Substitutions in a nanobody against a Brachyspira HMA domain protein

The target is an HMA domain-containing protein from Brachyspira: MKNVTIKIKGMGCQNCVKAVTEELSALDGVSKVNVSLENACAEVEYDESKVSTDKMLDTIKELEYEPSL

The starting nanobody, numbered sequentially along its chain, is: QVQLQESGGGLVQAGGSLRLSCAVSGSFFSIDNMGWYRQAPGKQREFVASIDDGGSTKYRDSVKGRFTISRDNAKNTVYLQMNSLKPEDTAVYYCNAILTLPGYSSNLYAYWGQGTQVTVSS

Backbone model:
Amino acid sequence: MKNVTIKIKGMGCQNCVKAVTEELSALDGVSKVNVSLENACAEVEYDESKVSTDKMLDTIKELEYEPSL
Amino acid sequence: QVQLQESGGGLVQAGGSLRLSCAVSGSFFSIDNMGWYRQAPGKQREFVASIDDGGSTKYRDSVKGRFTISRDNAKNTVYLQMNSLKPEDTAVYYCNAILTLPGYSSNLYAYWGQGTQVTVSS
Repeated sequence: MKNVTIKIKGMGCQNCVKAVTEELSALDGVSKVNVSLENACAEVEYDESKVSTDKMLDTIKELEYEPSL
Repeated sequence: QVQLQESGGGLVQAGGSLRLSCAVSGSFFSIDNMGWYRQAPGKQREFVASIDDGGSTKYRDSVKGRFTISRDNAKNTVYLQMNSLKPEDTAVYYCNAILTLPGYSSNLYAYWGQGTQVTVSS
């Protein structure tokens, strides 16, 4: 299990936080997600053999936000 | 600390029924969304059903009319009533919850249970 913090630009509201939380959590290999509007970031605990951070970034980009590590 | 515990899985004949339960315990403030996913061997985890804090439900098309999700907010528990079970429903069923923690109302947290095996024999 590994942890990553992903910075996310463009989250303007709690509905955005909800969408990011739901989509990251649904990725196979993700065990815990914490998304913060105030800190503009997501903290993710994941199994690196099942999911990559690149997949997490792509997921957030598909929601039309701007992620970075 | 928040924990999700599934129960109610087992072996059942095709056409039979099972009721899954998932209880949320630990230190949390409110539960926004609860749901069920499943994973068969060699396949990706797939969405089954969800229910939000207002009682609005969503279902995977292949389970509509057969599965019913419900929640008991007093017990912080979500249920999945599975009727007319088919062999293709065989999987490990995982509970998911999206919730807030005390003192962190601007954050959402997602947690998973460890899973419960459902096996439907033909």

All structures and binding effects here are computed, and none has been checked by experiment.

The first variant makes G103E, S105P, S106G and Y109W in the binder's CDR3 loop. Gly103 has no lasting contact, Ser105 grazes target Gln14, Ser106 skims target residues 35 to 38, and Tyr109 rests on target Asn34. What these substitutions do, basically, is leave predicted binding as it was. Trp109 still covers that asparagine, the others contribute little contact, and binder Asp32 loses its salt bridge to target Lys18. The starting design remains the template.

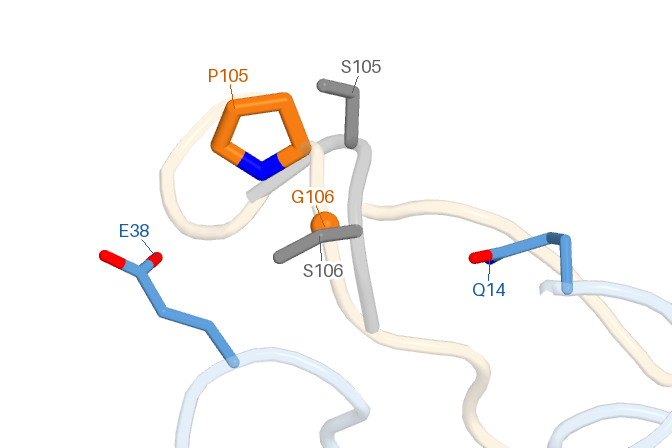
S106G and S105P near target Gln14 and Glu38, with old side chains gray, new ones orange and target residues blue. Here and below, any dashes link polar atoms that lie close in one sampled model; the discussion ignores those that don't recur across predictions.

The binder is next changed by N96L, I98F and S106R in CDR3. Asn96 hydrogen-bonds to Ser25 of the target helix, Ile98 lies against that helix's Thr21 and Glu22, and Ser106 is barely engaged. What follows for predicted binding is impairment, and the template stays. No reliable pose emerges, so a lost hydrogen bond and crowding are only possible explanations.

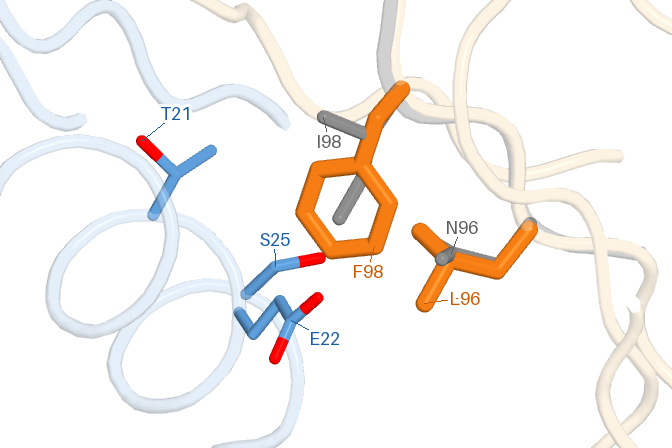
I98F and N96L, laid onto the template's pose, with target Thr21, Glu22 and Ser25.

A110E and Y111D alter the end of CDR3. Ala110 touches target Val33 and pairs with its backbone, while Tyr111 has no steady partner. Here the substitutions lower predicted binding and are dropped. The variant's placement is uncertain, but a charge beside the valine could be costly to shield from water.

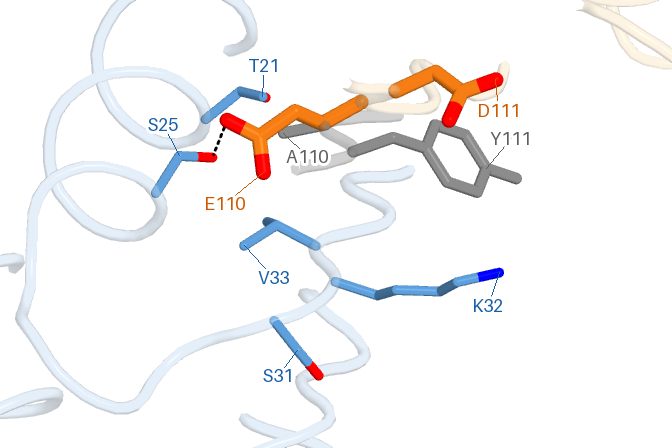
A110E and Y111D with target Ser31, Lys32 and Val33.

Next come S106T, L108I and Y111M. Ser106 and Tyr111 contribute little contact, whereas Leu108 sits against target Val17, Lys18 and Thr21 and pairs with the backbone of target Val35. In this binder, the changes do not appreciably alter predicted binding, so the template stands. Ile108 reproduces leucine's contacts, Thr106 pairs with the backbone of target Leu37, and Met111 brushes target Ser31. Binder Ile98 slips off target Thr21, perhaps offsetting the gains.

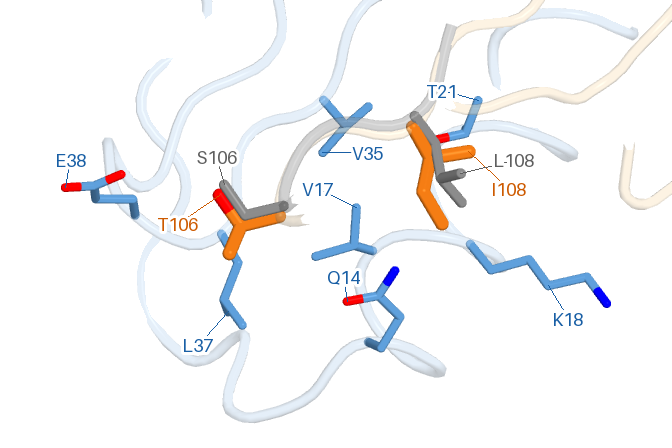
L108I and S106T with target Val17, Lys18, Thr21, Val35 and Leu37.

I98V, L108F and A110V change the hydrophobic residues lying against the target helix (Ile98 and Leu108) and target Val33 (Ala110). What they do, basically, is reduce expected binding, and none is kept. The complex cannot be placed with confidence. Phenylalanine may be too bulky between helix and strand, though either valine could also be responsible.

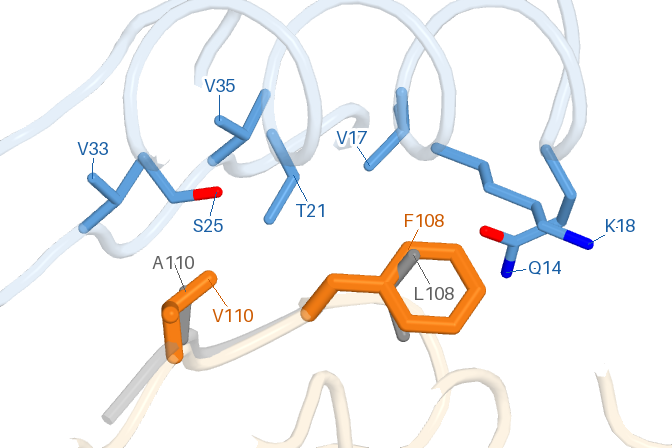
L108F and A110V with target Val17, Thr21, Val33 and Val35.

The binder is then changed by I98E and Y109Q, replacing the isoleucine on target Thr21 and Glu22 and the ring on target Asn34. What follows is impairment of modeled binding, leaving the template unchanged. Without a dependable pose the cause is unclear, but Glu98 might repel target Glu22, and glutamine offers less flat packing surface than tyrosine.

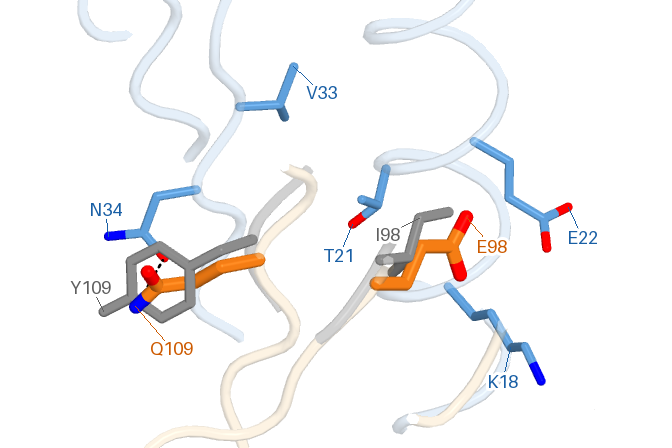
I98E and Y109Q with target Thr21, Glu22 and Asn34.

N107T replaces a CDR3 asparagine that hydrogen-bonds to Asn34 and Ser36 on the target strand and lies against the serine. Here the substitution raises predicted binding, and the variant becomes the template. Thr107 keeps the hydrogen bond to target Ser36 and nestles against target residues 34 to 36, although binder Ala110 loses its packing on target Val33. Threonine branches at its beta carbon and favors an extended backbone, which probably helps CDR3 lie alongside the strand.

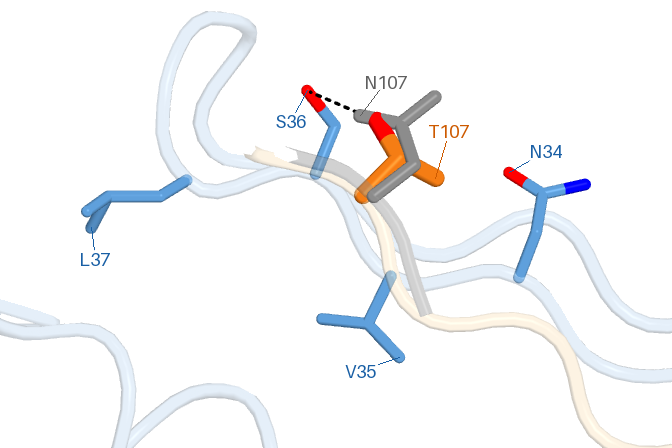
N107T with target Asn34, Val35 and Ser36.

S106I changes the neighboring serine, whose backbone now hydrogen-bonds to target Leu37. In this binder, the substitution sharply reduces predicted binding and is discarded. No trustworthy pose results. Isoleucine's bulk near the backbone may fit poorly, but similarly branched threonine was tolerated in an earlier combination, so branching alone is a weak explanation.

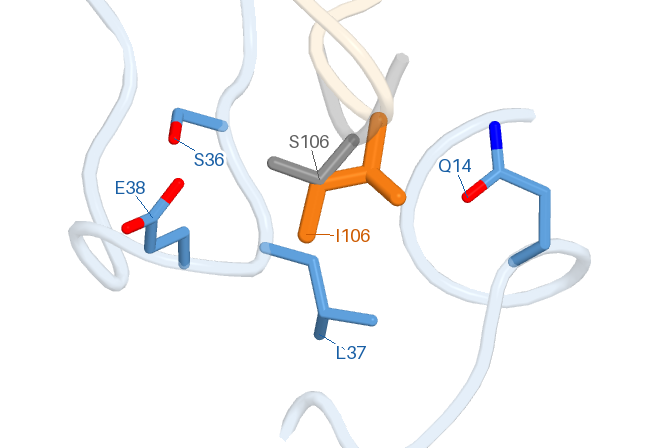
S106I with target Ser36, Leu37 and Glu38.

L108R and Y109Q replace the leucine against target Val17, Lys18 and Thr21 and the tyrosine on target Asn34. What the pair does, basically, is greatly reduce computed binding, so the template is retained. The pose is unresolved, but arginine would plausibly bring positive charge into a partly hydrophobic spot beside target Lys18. Losing the ring may also matter.

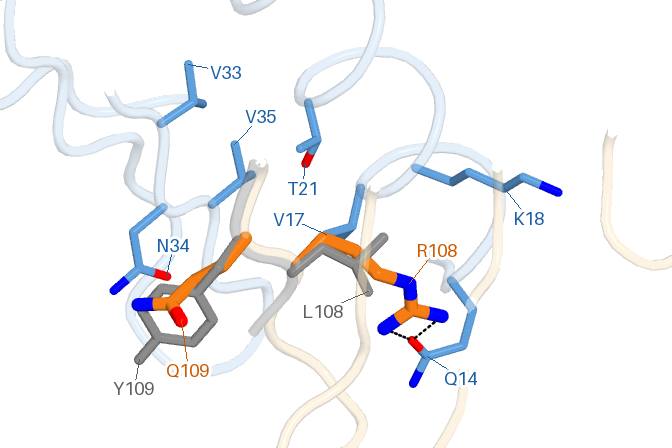
L108R and Y109Q with target Val17, Lys18, Thr21 and Asn34.

The binder is changed by S105P and S106L, where Ser105 grazes target Gln14 and Ser106 pairs with the backbone of target Leu37. What follows for predicted binding is enhancement, and both enter the template. Leu106 preserves the pairing and adds packing against target Leu37 and Glu38. Pro105 still only brushes target Gln14 but may stiffen the loop. Leucine branches farther out than isoleucine, which might ease its fit, though the accompanying proline confounds that comparison.

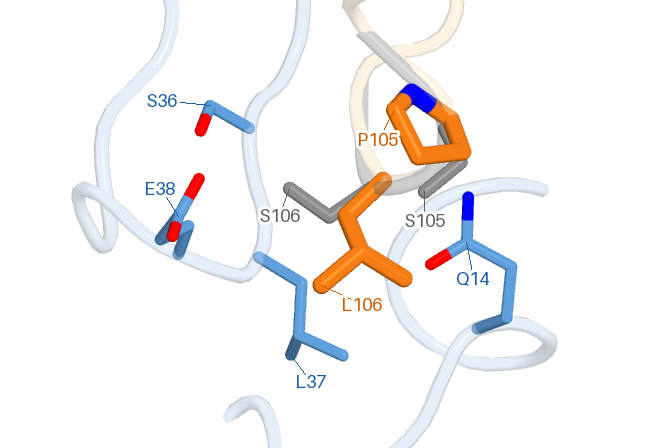
S106L and S105P with target Gln14, Leu37 and Glu38.

Next, N33I in CDR1 joins L99V, L108T and A110T in CDR3. Asn33 skims target Glu22, and Leu99 has no lasting contact. Leu108 lies on the target helix, and it and Ala110 pair with the backbones of target Val35 and Val33, respectively. Here the substitutions raise predicted binding, and all are carried forward.

Both threonines keep the pairing and add hydrogen bonds to those same backbones. Thr108 also hydrogen-bonds to target Thr21 while retaining the helix packing, and Thr110 packs against target Val33. Ile33 settles on target Lys18 and Glu22, while Val99 stays unengaged. In CDR2, Ser50 gains a hydrogen bond to target Glu22 and Asp53 a salt bridge to target Lys18, although binder Asn96 lets go of target Ser25. Threonine's mix of methyl and hydroxyl seems well suited to the strand edge, but no substitution can be credited alone.

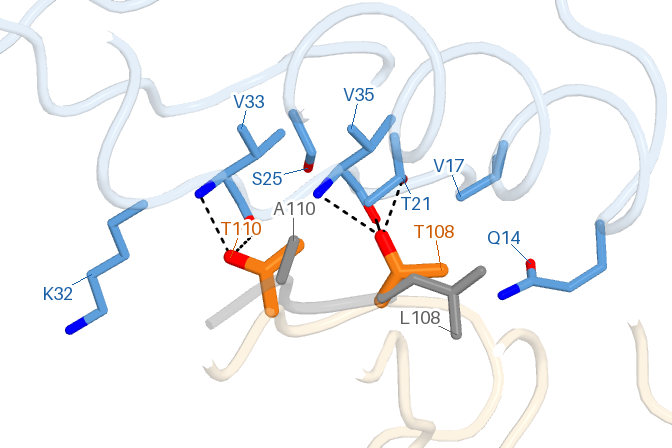
L108T and A110T with target Val17, Thr21, Val33 and Val35.

F28G and D32Q in CDR1 come together with Y109F. Phe28 has no steady partner, Asp32 touches target Lys18 and forms a salt bridge with it, and Tyr109 covers target Asn34. In this binder, the substitutions boost predicted binding, giving a new template. Gln32 still touches the lysine without the salt bridge, Phe109 stays on the asparagine, and Gly28 remains unengaged. Binder Thr108 loses its packing on target Lys18. These contacts do not explain the gain.

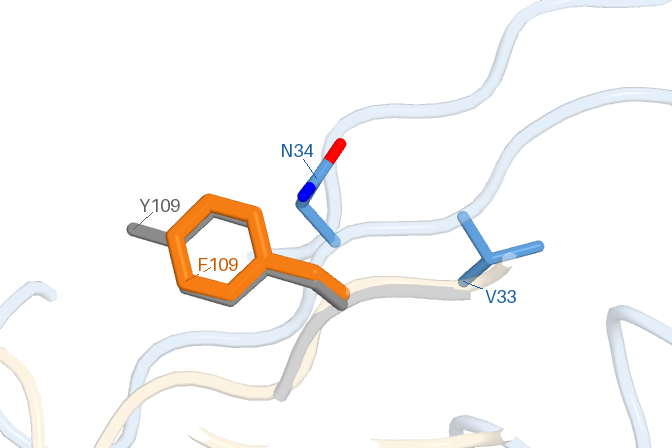
Y109F with target Val33 and Asn34.

Q32D, L106G and T108L replace the glutamine on target Lys18, the leucine on target Leu37, and the threonine hydrogen-bonded to target Thr21 and the strand backbone. What they do, basically, is reduce predicted binding by a large margin, and they are rejected. Asp32 touches the lysine without regaining a salt bridge. Gly106 and Leu108 keep their backbone pairing, but the packing at 106 and the hydroxyl's bonds at 108 disappear, which probably loosens the loop's grip.

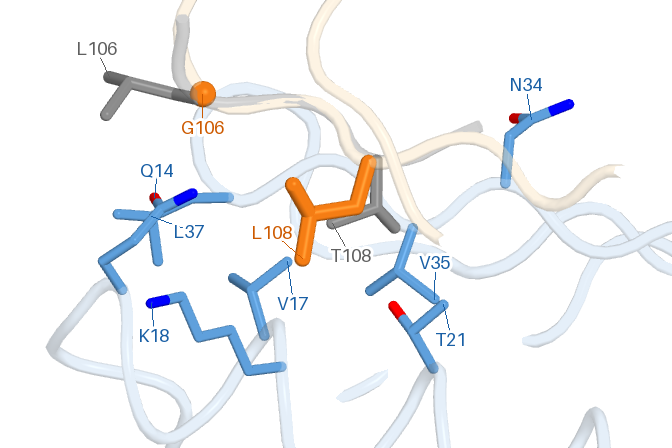
T108L and L106G with target Thr21, Val35 and Leu37.

The binder is changed by Q32D, P102I, T107N and T108L. Gln32 touches target Lys18, Pro102 has no steady contact, Thr107 rests on target Ser36, and Thr108 links the target's helix and strand. What follows for expected binding is severe impairment, so the template holds. Asn107 hydrogen-bonds to target Asn34 and Ser36, but Leu108 lacks threonine's side-chain bonds. Asp32 and Ile102 have no lasting partners, and binder Asp53 loses its salt bridge to target Lys18. Removing both threonines is a plausible cause.

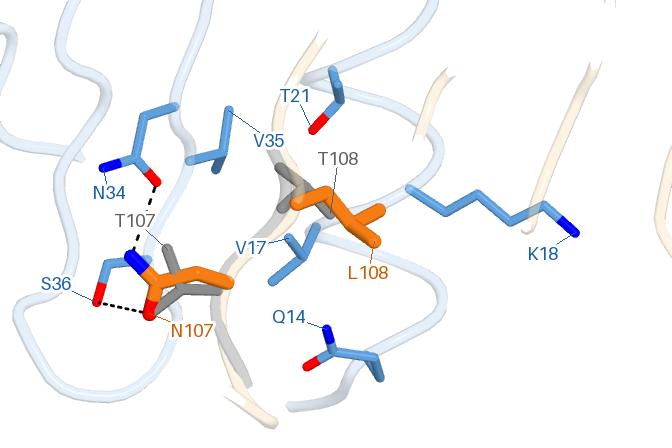
T108L and T107N with target Thr21, Asn34, Val35 and Ser36.

P105L and L106N replace a proline whose backbone now hydrogen-bonds to target Gln14 and the leucine against target Leu37. Here the pair lowers predicted binding and is not adopted. Leu105 loses that bond and merely skims target Glu38, while Asn106 keeps the backbone pairing and touches target Gln14 and Leu37. The loop may miss proline's rigidity or leucine's hydrophobic surface.

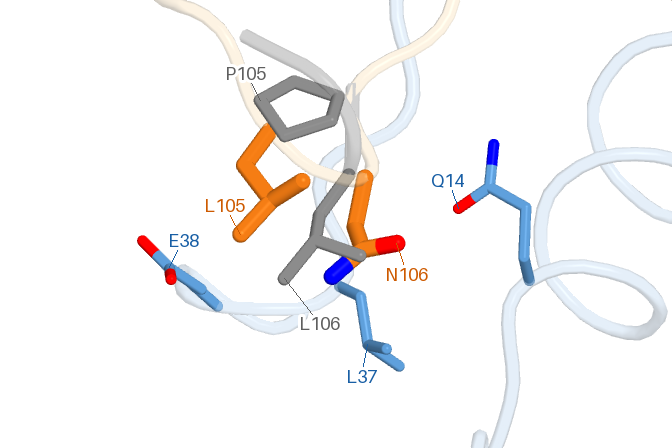
L106N and P105L with target Gln14, Leu37 and Glu38.

P105D and T107N alter the proline bonded to target Gln14 and the threonine on target Ser36. In this binder, they greatly reduce modeled binding, and the template is kept. Asp105 only brushes the glutamine, while Asn107 touches and hydrogen-bonds to the serine. The result fits the earlier preference for threonine at 107, though losing proline may contribute.

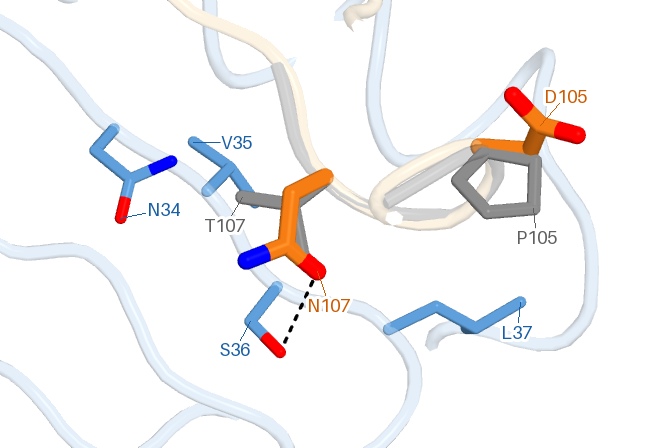
T107N and P105D with target Asn34, Val35 and Ser36.

The best design overall is the template completed by F28G, D32Q and Y109F, which also carries N33I, L99V, S105P, S106L, N107T, L108T and A110T. It has a confidently modeled interface and is predicted to bind far better than the starting nanobody.

Its sequence is: QVQLQESGGGLVQAGGSLRLSCAVSGSGFSIQIMGWYRQAPGKQREFVASIDDGGSTKYRDSVKGRFTISRDNAKNTVYLQMNSLKPEDTAVYYCNAIVTLPGYPLTTFTYWGQGTQVTVSS

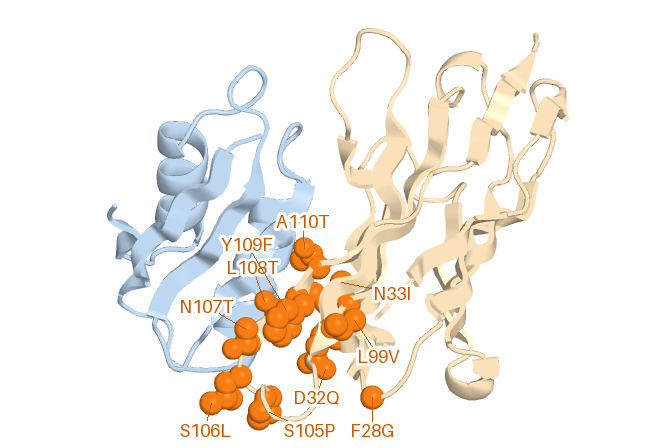
The whole final complex, with the target pale blue, the binder pale orange and side chains that differ from the start as orange spheres.

The predictions favor a CDR3 that runs along target residues 33 to 37, pairing backbones through binder positions 106, 108 and 110. The preferred side chains are proline at 105, leucine at 106, threonine at 107, 108 and 110, and an aromatic ring at 109. Only the gain from Thr107 was isolated. On the target helix, the favored design places binder Ile33 and Ile98 against the surface, with binder Asp53 and Lys58 complementing target Lys18 and Glu22. Framework Arg45 and Trp112 add hydrogen bonds to the target backbone between residues 25 and 31.

The predictions argue against isoleucine at binder position 106 and asparagine at 107. Less firmly, because these changes came in groups, they disfavor charge at 98, 108 or 110, bulky rings at 98 or 108, glutamine at 109, and giving up Pro105 or Thr108.